Scientist: The target is a class E sortase from Blastococcus: MYKRRPADVEVGEPIAVLHIPRLGTSYARVVVEGTSQAELAQGPGHYLGTAMPGEQGNLALAGHRVGRGSPFLDLDRLRPGDPLVVETAGEWFVYRVLATPADGSFTGDPSGIPGRRIVRPDDVSVISPTPGAPAGAPASGAYLTLTTCHPKYSAQQRLVIHARLDGPATSKSTAPDGPPELRG

The starting design is this 66-residue minibinder: MKVTAEEYKAMTPREKIDLHRRLSDDPEVRRLADAAERILRSGPPQVPAYVDFILQSVQDVVIEPQ

This is the structural model for those sequences.
Amino acid sequence: MYKRRPADVEVGEPIAVLHIPRLGTSYARVVVEGTSQAELAQGPGHYLGTAMPGEQGNLALAGHRVGRGSPFLDLDRLRPGDPLVVETAGEWFVYRVLATPADGSFTGDPSGIPGRRIVRPDDVSVISPTPGAPAGAPASGAYLTLTTCHPKYSAQQRLVIHARLDGPATSKSTAPDGPPELRG
Amino acid sequence: MKVTAEEYKAMTPREKIDLHRRLSDDPEVRRLADAAERILRSGPPQVPAYVDFILQSVQDVVIEPQ
């Protein structure tokens, strides 16, 4: 099996490492392609067909809140402006929880996208190319979305975090230890 | 009969919806299967992602433990 381009990524393959400094400067979780139980048993999974890191569109990830290493146990601790760092083989991408610029509110971003939502499982707009927009609407930017169950083990609701890409990618060849956002 | 995680992963969106309907009488699982069916019928881009999102927290209803 040979990896050549993002479009050639197979289900189950690592695509990135997710860092969430608010949850600890050592918080790191490998993200795999796909969101079946097999992928989610190992950590966060990437919804097939949604954007890859840094791309226009919505990089949409699922993760267990409880169980399977509980990667998203503490997502409710995130605050507007918090960095979410996505590390690929060659680059670092910094996203920031909306709204930005941070004023303590999850609402009021010029995009209209709130940084935190609690939605029913059938609200698929949260993983649309523009979060919250209809399925056919084009991407309005480069977004990252984290999804999990809320409040605990429940089929009825999802806790959802939306973030937007902040600035250009940083090459690992010039910044092997990552952007300053990793360090708190 | 529940399926393995590998069997579920290989299913089409239609097959997943039908499986959930066959194996569960839970009104909430049925409501989610109905929502997934509406997405399937409307045919937006990303149908598989949307169906997987809708059915995310109820996969264990149809997938064998292990």
């Amino acid at each position: 099996m040979y990896k050549r381009r993002p479009a050639d990524v197979e289900v189950g393959e690592p695509i990135a490492v997710l860092h969430i400094p608010r949850l600890g400067t050592s918080y790191a979780r490998v993200v795999v392609e796909g969101t079946s139980q097999a992928e989610l048993a190992q950590g966060p999974g990437h919804y097939l067909g949604t954007a890859m890191p840094g791309e226009q569109g919505n990089l949409a990830l699922a993760g267990h809140r409880v169980g399977r290493g509980s990667p998203f146990l503490d997502l409710d601790r995130l605050r507007p402006g918090d960095p979410l760092v996505v590390e690929t083989a060659g680059e670092w991408f910094v996203y920031r929880v909306l709204a930005t610029p941070a004023d303590g509110s999850f609402t009021g971003d010029p995009s209209g996208i709130p940084g935190r939502r609690i939605v029913r499982p059938d609200d698929v707009s949260v993983i649309s190319p523009t979060p919250g927009a209809p399925a056919g609407a084009p991407a309005s930017g480069a977004y990252l979305t984290l999804t999990t169950c809320h409040p605990k083990y429940s089929a009825q609701q999802r806790l959802v975090i939306h973030a937007r890409l902040d600035g250009p990618a940083t090459s690992k060849s010039t910044a092997p230890d990552g952007p300053p956002e990793l360090r708190g | 009969m529940k399926v393995t995680a590998e069997e579920y992963k290989a299913m089409t969106p239609r097959e997943k919806i039908d499986l959930h309907r066959r194996l569960s009488d839970d009104p909430e699982v049925r409501r989610l299967a109905d929502a997934a069916e509406r997405i399937l019928r409307s045919g937006p881009p990303q149908v598989p992602a949307y169906v997987d999102f809708i059915l995310q927290s109820v996969q264990d209803v149809v997938i064998e433990p292990q």

How does it sit?

Colleague: All structures and binding effects here are computed, not measured. The binder's fourth helix lays Y50, F53 and I54 against a largely hydrophobic target patch around V124 and I127. Its third helix faces the target's R120, P121 and D122, while its first helix and tail reach E39 and Q37. This design is our initial template.

Scientist: The binder's K9 forms a salt bridge with the target's E39, and F53 nestles among Y47, P121, V124, V126, I127, T147 and R158. Does K9N+F53Y push affinity up or down?

Colleague: Neither direction, by prediction, so the template stays. N9 hydrogen-bonds to E39 and touches V11, while Y53 keeps the old ring's contacts except T147. Similar interactions probably stand in for the originals.

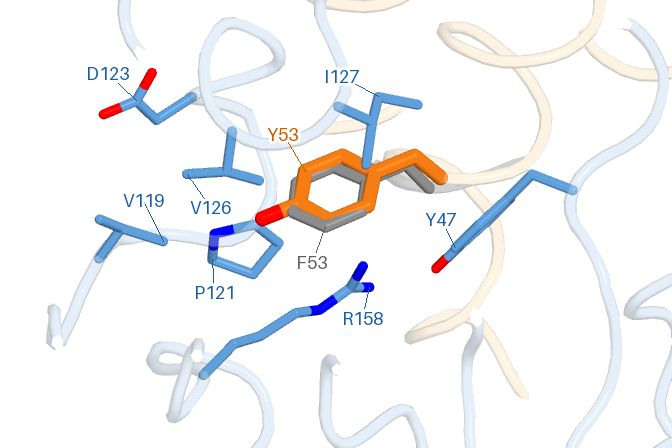
F53Y beside the target's Y47, V126 and R158, with the old side chain gray, the new one orange and target residues blue. Dashes in these pictures mark polar contacts in a single prediction; the text counts only contacts that most of the models share.

Scientist: In the binder's third helix, R31 pairs with the target's D122, close to the like-charged R120. D52, in the fourth, grazes T35 and Y47. How does R31P+D52K look for binding?

Colleague: Poor; predicted binding deteriorates sharply, and no reliable pose emerges. Proline removes the salt bridge and may distort the helix, though the charge reversal could also contribute.

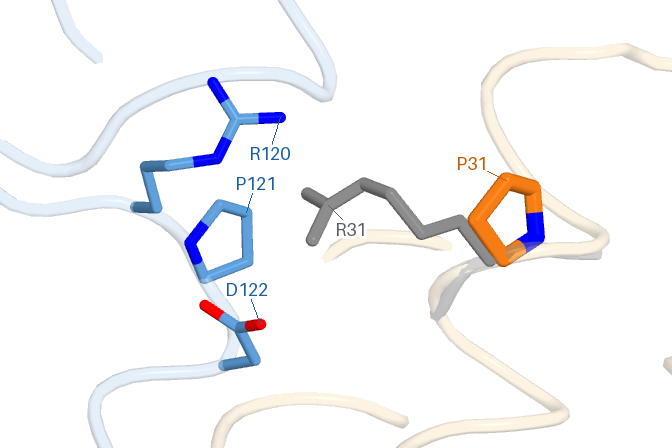
R31P, overlaid on the template's pose, near the target's R120, P121 and D122.

Scientist: The binder's first-helix A5 brushes the target's A38, and I54 rests on V124. Explain what A5P+I54R does.

Colleague: It greatly impairs modelled binding, leaving the placement uncertain. A long, charged arginine plausibly fits badly against valine, but the proline may share the blame.

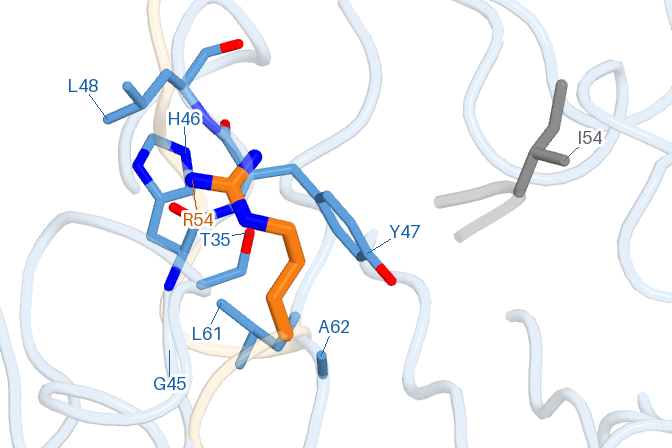
I54R, overlaid on the template's pose, with the target's T35, Y47 and L48.

Scientist: R31Q+F53T changes the binder's partner for the target's D122 and its ring beside Y47 and V126. Is it true that this mutant binds more poorly than the template?

Colleague: Yes, far more poorly in the prediction, with no dependable pose. Glutamine lacks the charge, and threonine is probably too small to fill the ring's space.

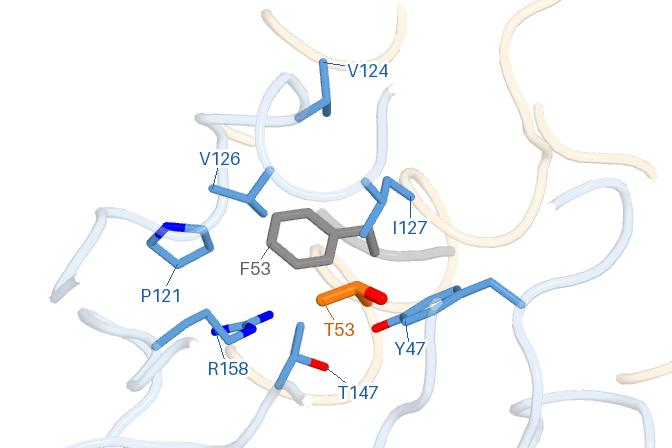
F53T, overlaid on the template's pose, among the target's Y47, V126 and I127.

Scientist: Return to the binder's K9, paired with the target's E39, and F53 in the hydrophobic patch. Does K9R+F53Y cost us anything?

Colleague: Yes, much of the predicted binding is lost, and no pose is convincing. Earlier contacts don't explain it: arginine keeps the charge, and tyrosine was tolerated alongside N9.

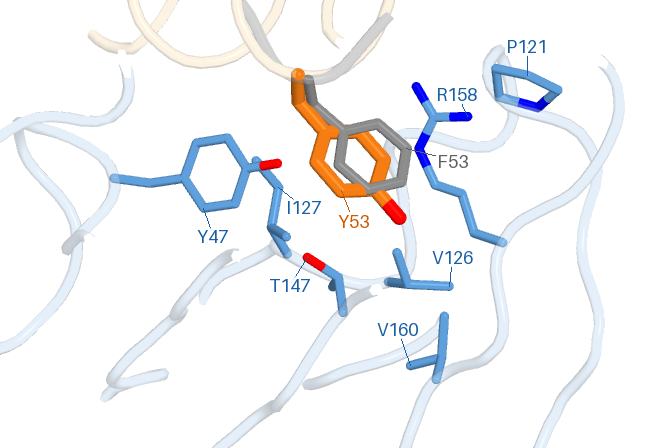
F53Y, overlaid on the template's pose, near the target's Y47, T147 and R158.

Scientist: The binder's A49 skims the target's Y47, L48, T50 and I127, one helical turn from F53 in its patch. Statement: A49K+F53Y would impair recognition. True?

Colleague: True, computed recognition suffers badly, with no trustworthy placement. Lysine may crowd a spot that accommodates alanine, although the tyrosine is also a suspect.

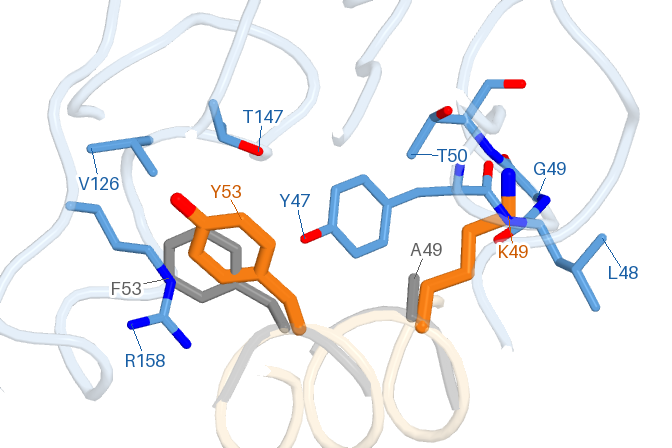
A49K and F53Y, overlaid on the template's pose, beside the target's Y47, L48 and T50.

Scientist: The binder's loop residue Q46 lies against the target's T50 and hydrogen-bonds to the I127 backbone. S57, in another loop, lightly touches C149, A155 and R158. Does Q46K+S57E move affinity up or down?

Colleague: Far down, in the prediction, without a settled pose. Both positions acquire a charge and a longer side chain, which their surroundings may not accommodate. The template is still the starting design.

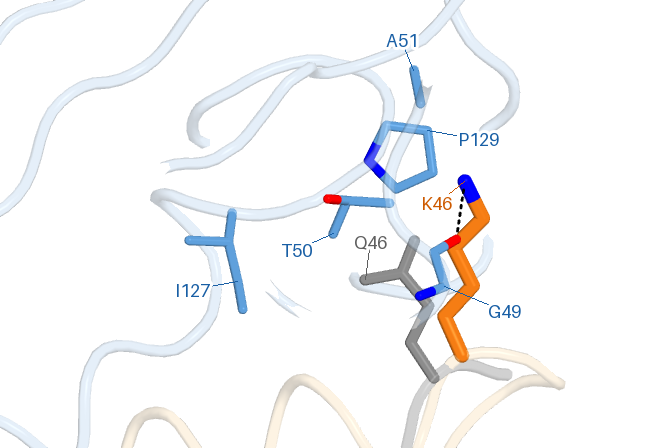
Q46K near the target's T50, I127 and P129.

Scientist: K9R+Q46N alters the binder's contact with the target's E39 and its contacts with T50 and I127. How does that look?

Colleague: Promising: predicted binding improves greatly, and this becomes the template. R9 keeps the E39 salt bridge and adds packing against V11 and S36. N46 now hydrogen-bonds to the L48 backbone and rests on G49. Elsewhere, the binder's D60 gains a hydrogen bond to Q37, while Y50 loses one to S128. The shorter amide may suit this target loop, but neither mutation can take sole credit. Arginine also appeared in a much weaker mutant, so context seems to matter.

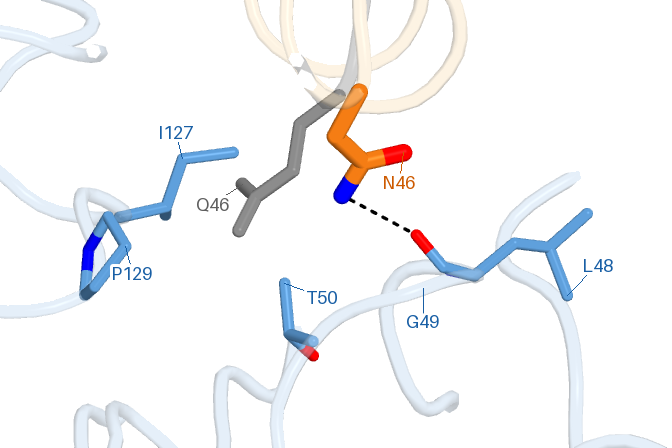
Q46N beside the target's L48, G49 and T50.

Scientist: In this template, the binder's R31 sits near the target's R120 without the D122 bridge, and I63 in the tail leans on Q37. What does R31K+I63V do?

Colleague: It impairs predicted binding, so we keep the template. K31 only grazes R120, V63 still meets Q37, and the binder's I54 backbone gains a hydrogen bond to R158. Smaller side chains may cover less surface, but the contacts offer no clear explanation.

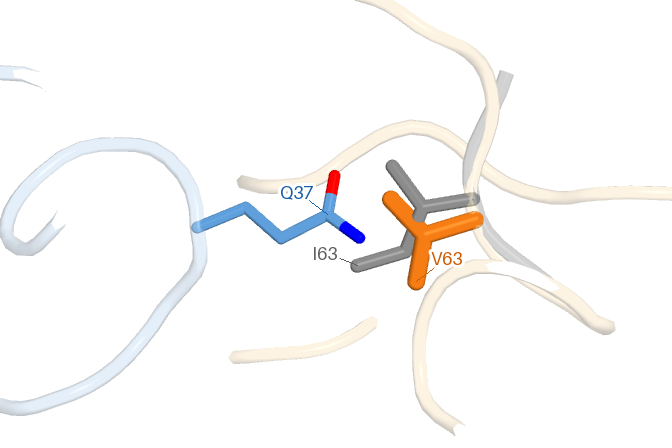
I63V next to the target's Q37.

Scientist: The binder's P48, in the fourth helix, has no lasting target contact, while loop residue Q59 hydrogen-bonds to the target's Q37 backbone. Is it true that P48E+Q59E binds more poorly?

Colleague: No, it is predicted to bind more strongly and becomes the template. E48 makes no consistent contact either, and E59 merely brushes Q37. The binder's R31 regains the D122 bridge, L32 meets D122, and R9 hydrogen-bonds to S36, though R9 leaves V11 and F53 leaves P121 and T147. The benefit may be indirect, through a small shift in seating.

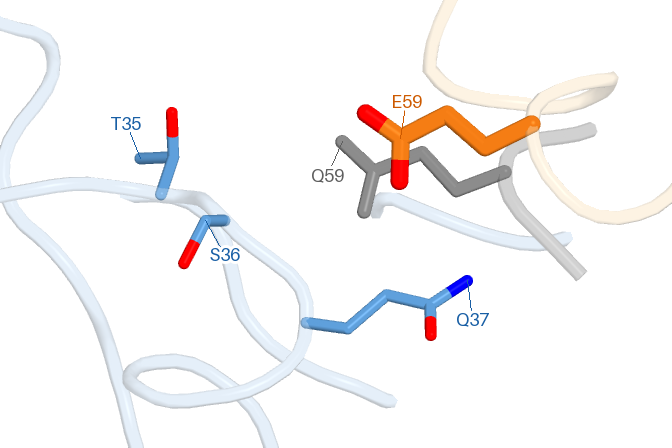
Q59E beside the target's T35, S36 and Q37.

Scientist: The binder's third-helix I39 lightly touches the target's V124 and A135, and I54 now rests on D122 and V124. Is there a cost to I39T+I54E?

Colleague: Yes, a heavy predicted loss, with no reliable pose. Glutamate could be repelled by D122. Since the arginine mutant also fared badly, losing hydrophobic packing at 54 may matter more, though neither change came alone.

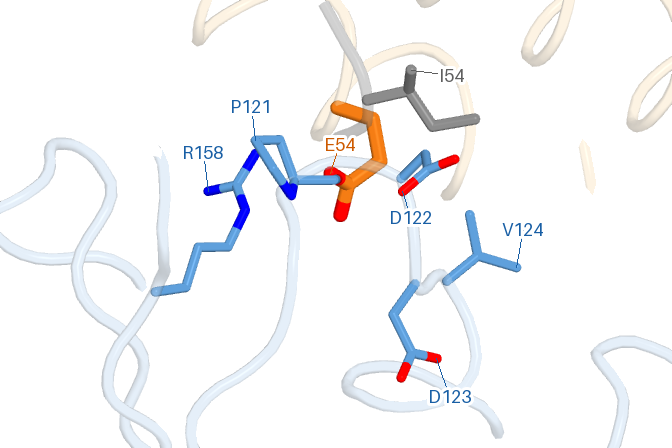
I54E, overlaid on the template's pose, near the target's D122, D123 and V124.

Scientist: The binder's S57 skims the target's P121, C149, H150, Q156 and R158, while terminal Q66 has no regular partner. Statement: S57I+Q66M would impair recognition. True?

Colleague: True, modelled recognition is impaired. I57 packs against P121, M66 reaches A38, and the binder's N46 and E59 add hydrogen bonds to the target backbone. However, L32 loses P121 and D122, and D60 loses its bond to Q37. Isoleucine may be displacing L32, so the new packing comes at a price.

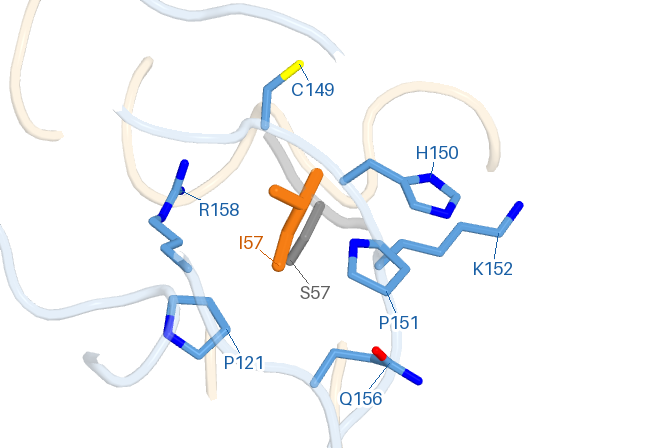
S57I among the target's P121, C149, H150 and R158.

Scientist: The binder's N46 holds the target's L48 backbone and G49, and F53 contacts Y47, V124, V126, I127 and R158. Does N46S+F53V push affinity up or down?

Colleague: Steeply down, as computed, and the placement is uncertain. Serine may not reach the backbone, and valine, like threonine earlier, probably leaves the ring's space underfilled.

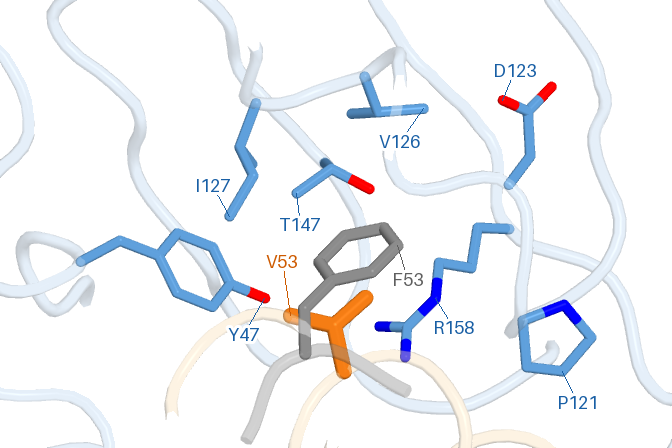
F53V, overlaid on the template's pose, among the target's Y47, V126 and I127.

Scientist: How does R31Q+I39T look, given the binder's R31 bridge to the target's D122 and I39's light contact with V124 and A135?

Colleague: Poor; expected binding falls a long way. Q31 only brushes R120, and T39 has no persistent contact. The binder's F53 regains P121, but L32 loses D122 and R9 loses its S36 hydrogen bond. The missing bridge may contribute, though the starting design's descendants have managed without it, and threonine could also loosen the hydrophobic packing.

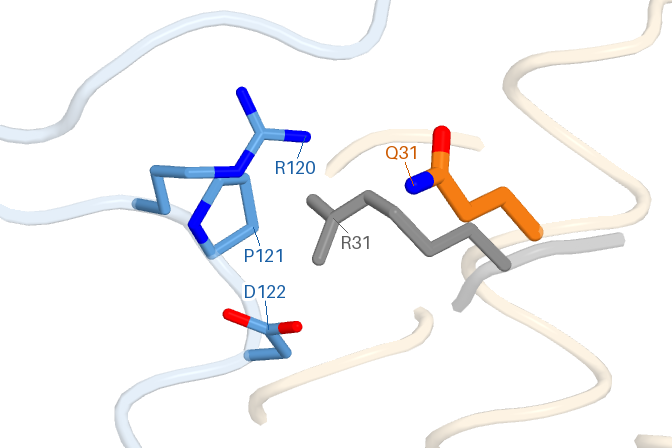
R31Q near the target's R120, P121 and D122.

Scientist: The binder's third-helix L32 lies on the target's P121 and D122, and loop residue D60 hydrogen-bonds to Q37. Explain what L32Y+D60Q does.

Colleague: It severely impairs predicted binding. Y32 keeps only P121, and Q60 just grazes Q37. The binder's F53 picks up P121 and S57 bonds to R158, apparently without compensating. The ring may be too bulky, and glutamine may be a poorer partner for Q37.

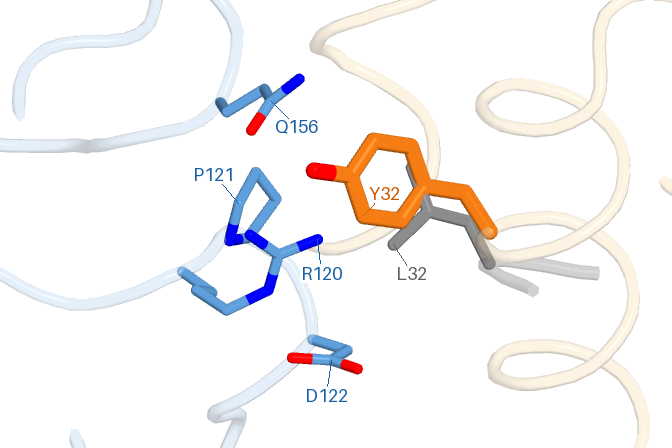
L32Y beside the target's R120, P121 and D122.

Scientist: Which design comes out best overall?

Colleague: The template carrying K9R+Q46N+P48E+Q59E, which has a confidently modelled interface and far better predicted binding than the start: MKVTAEEYRAMTPREKIDLHRRLSDDPEVRRLADAAERILRSGPPNVEAYVDFILQSVEDVVIEPQ

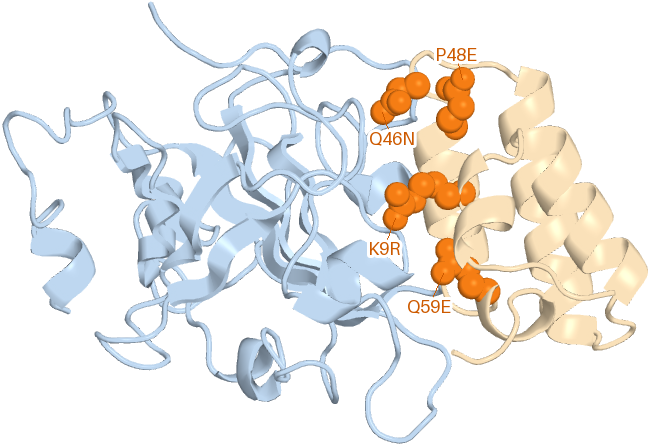
The whole final complex, with the target pale blue, the binder pale orange and side chains that differ from the start as orange spheres.

Scientist: So what does this target want from a binder?

Colleague: The predictions favor a hydrophobic center: the binder's F53 against the target's Y47, V126 and I127, with Y50 and I54 covering V124, and leucine at 32 on P121 and D122. Around it, they favor complementary charges, with the binder's R9 meeting E39, E28 meeting R120 and R31 meeting D122. Hydrogen bonds complete the rim, from the binder's N46 to the L48 backbone, Q56 to Y47 and R158, and D60 to Q37. Glutamates at 48 and 59 are favored as a pair despite little direct contact.

They argue against small side chains at 53, charges at 54, replacing R31, and extra bulk at 32, 49 or 57. Tyrosine at 53 looks risky, having been tolerated only alongside N9. Because the mutations all came in pairs, each single-position preference remains an inference.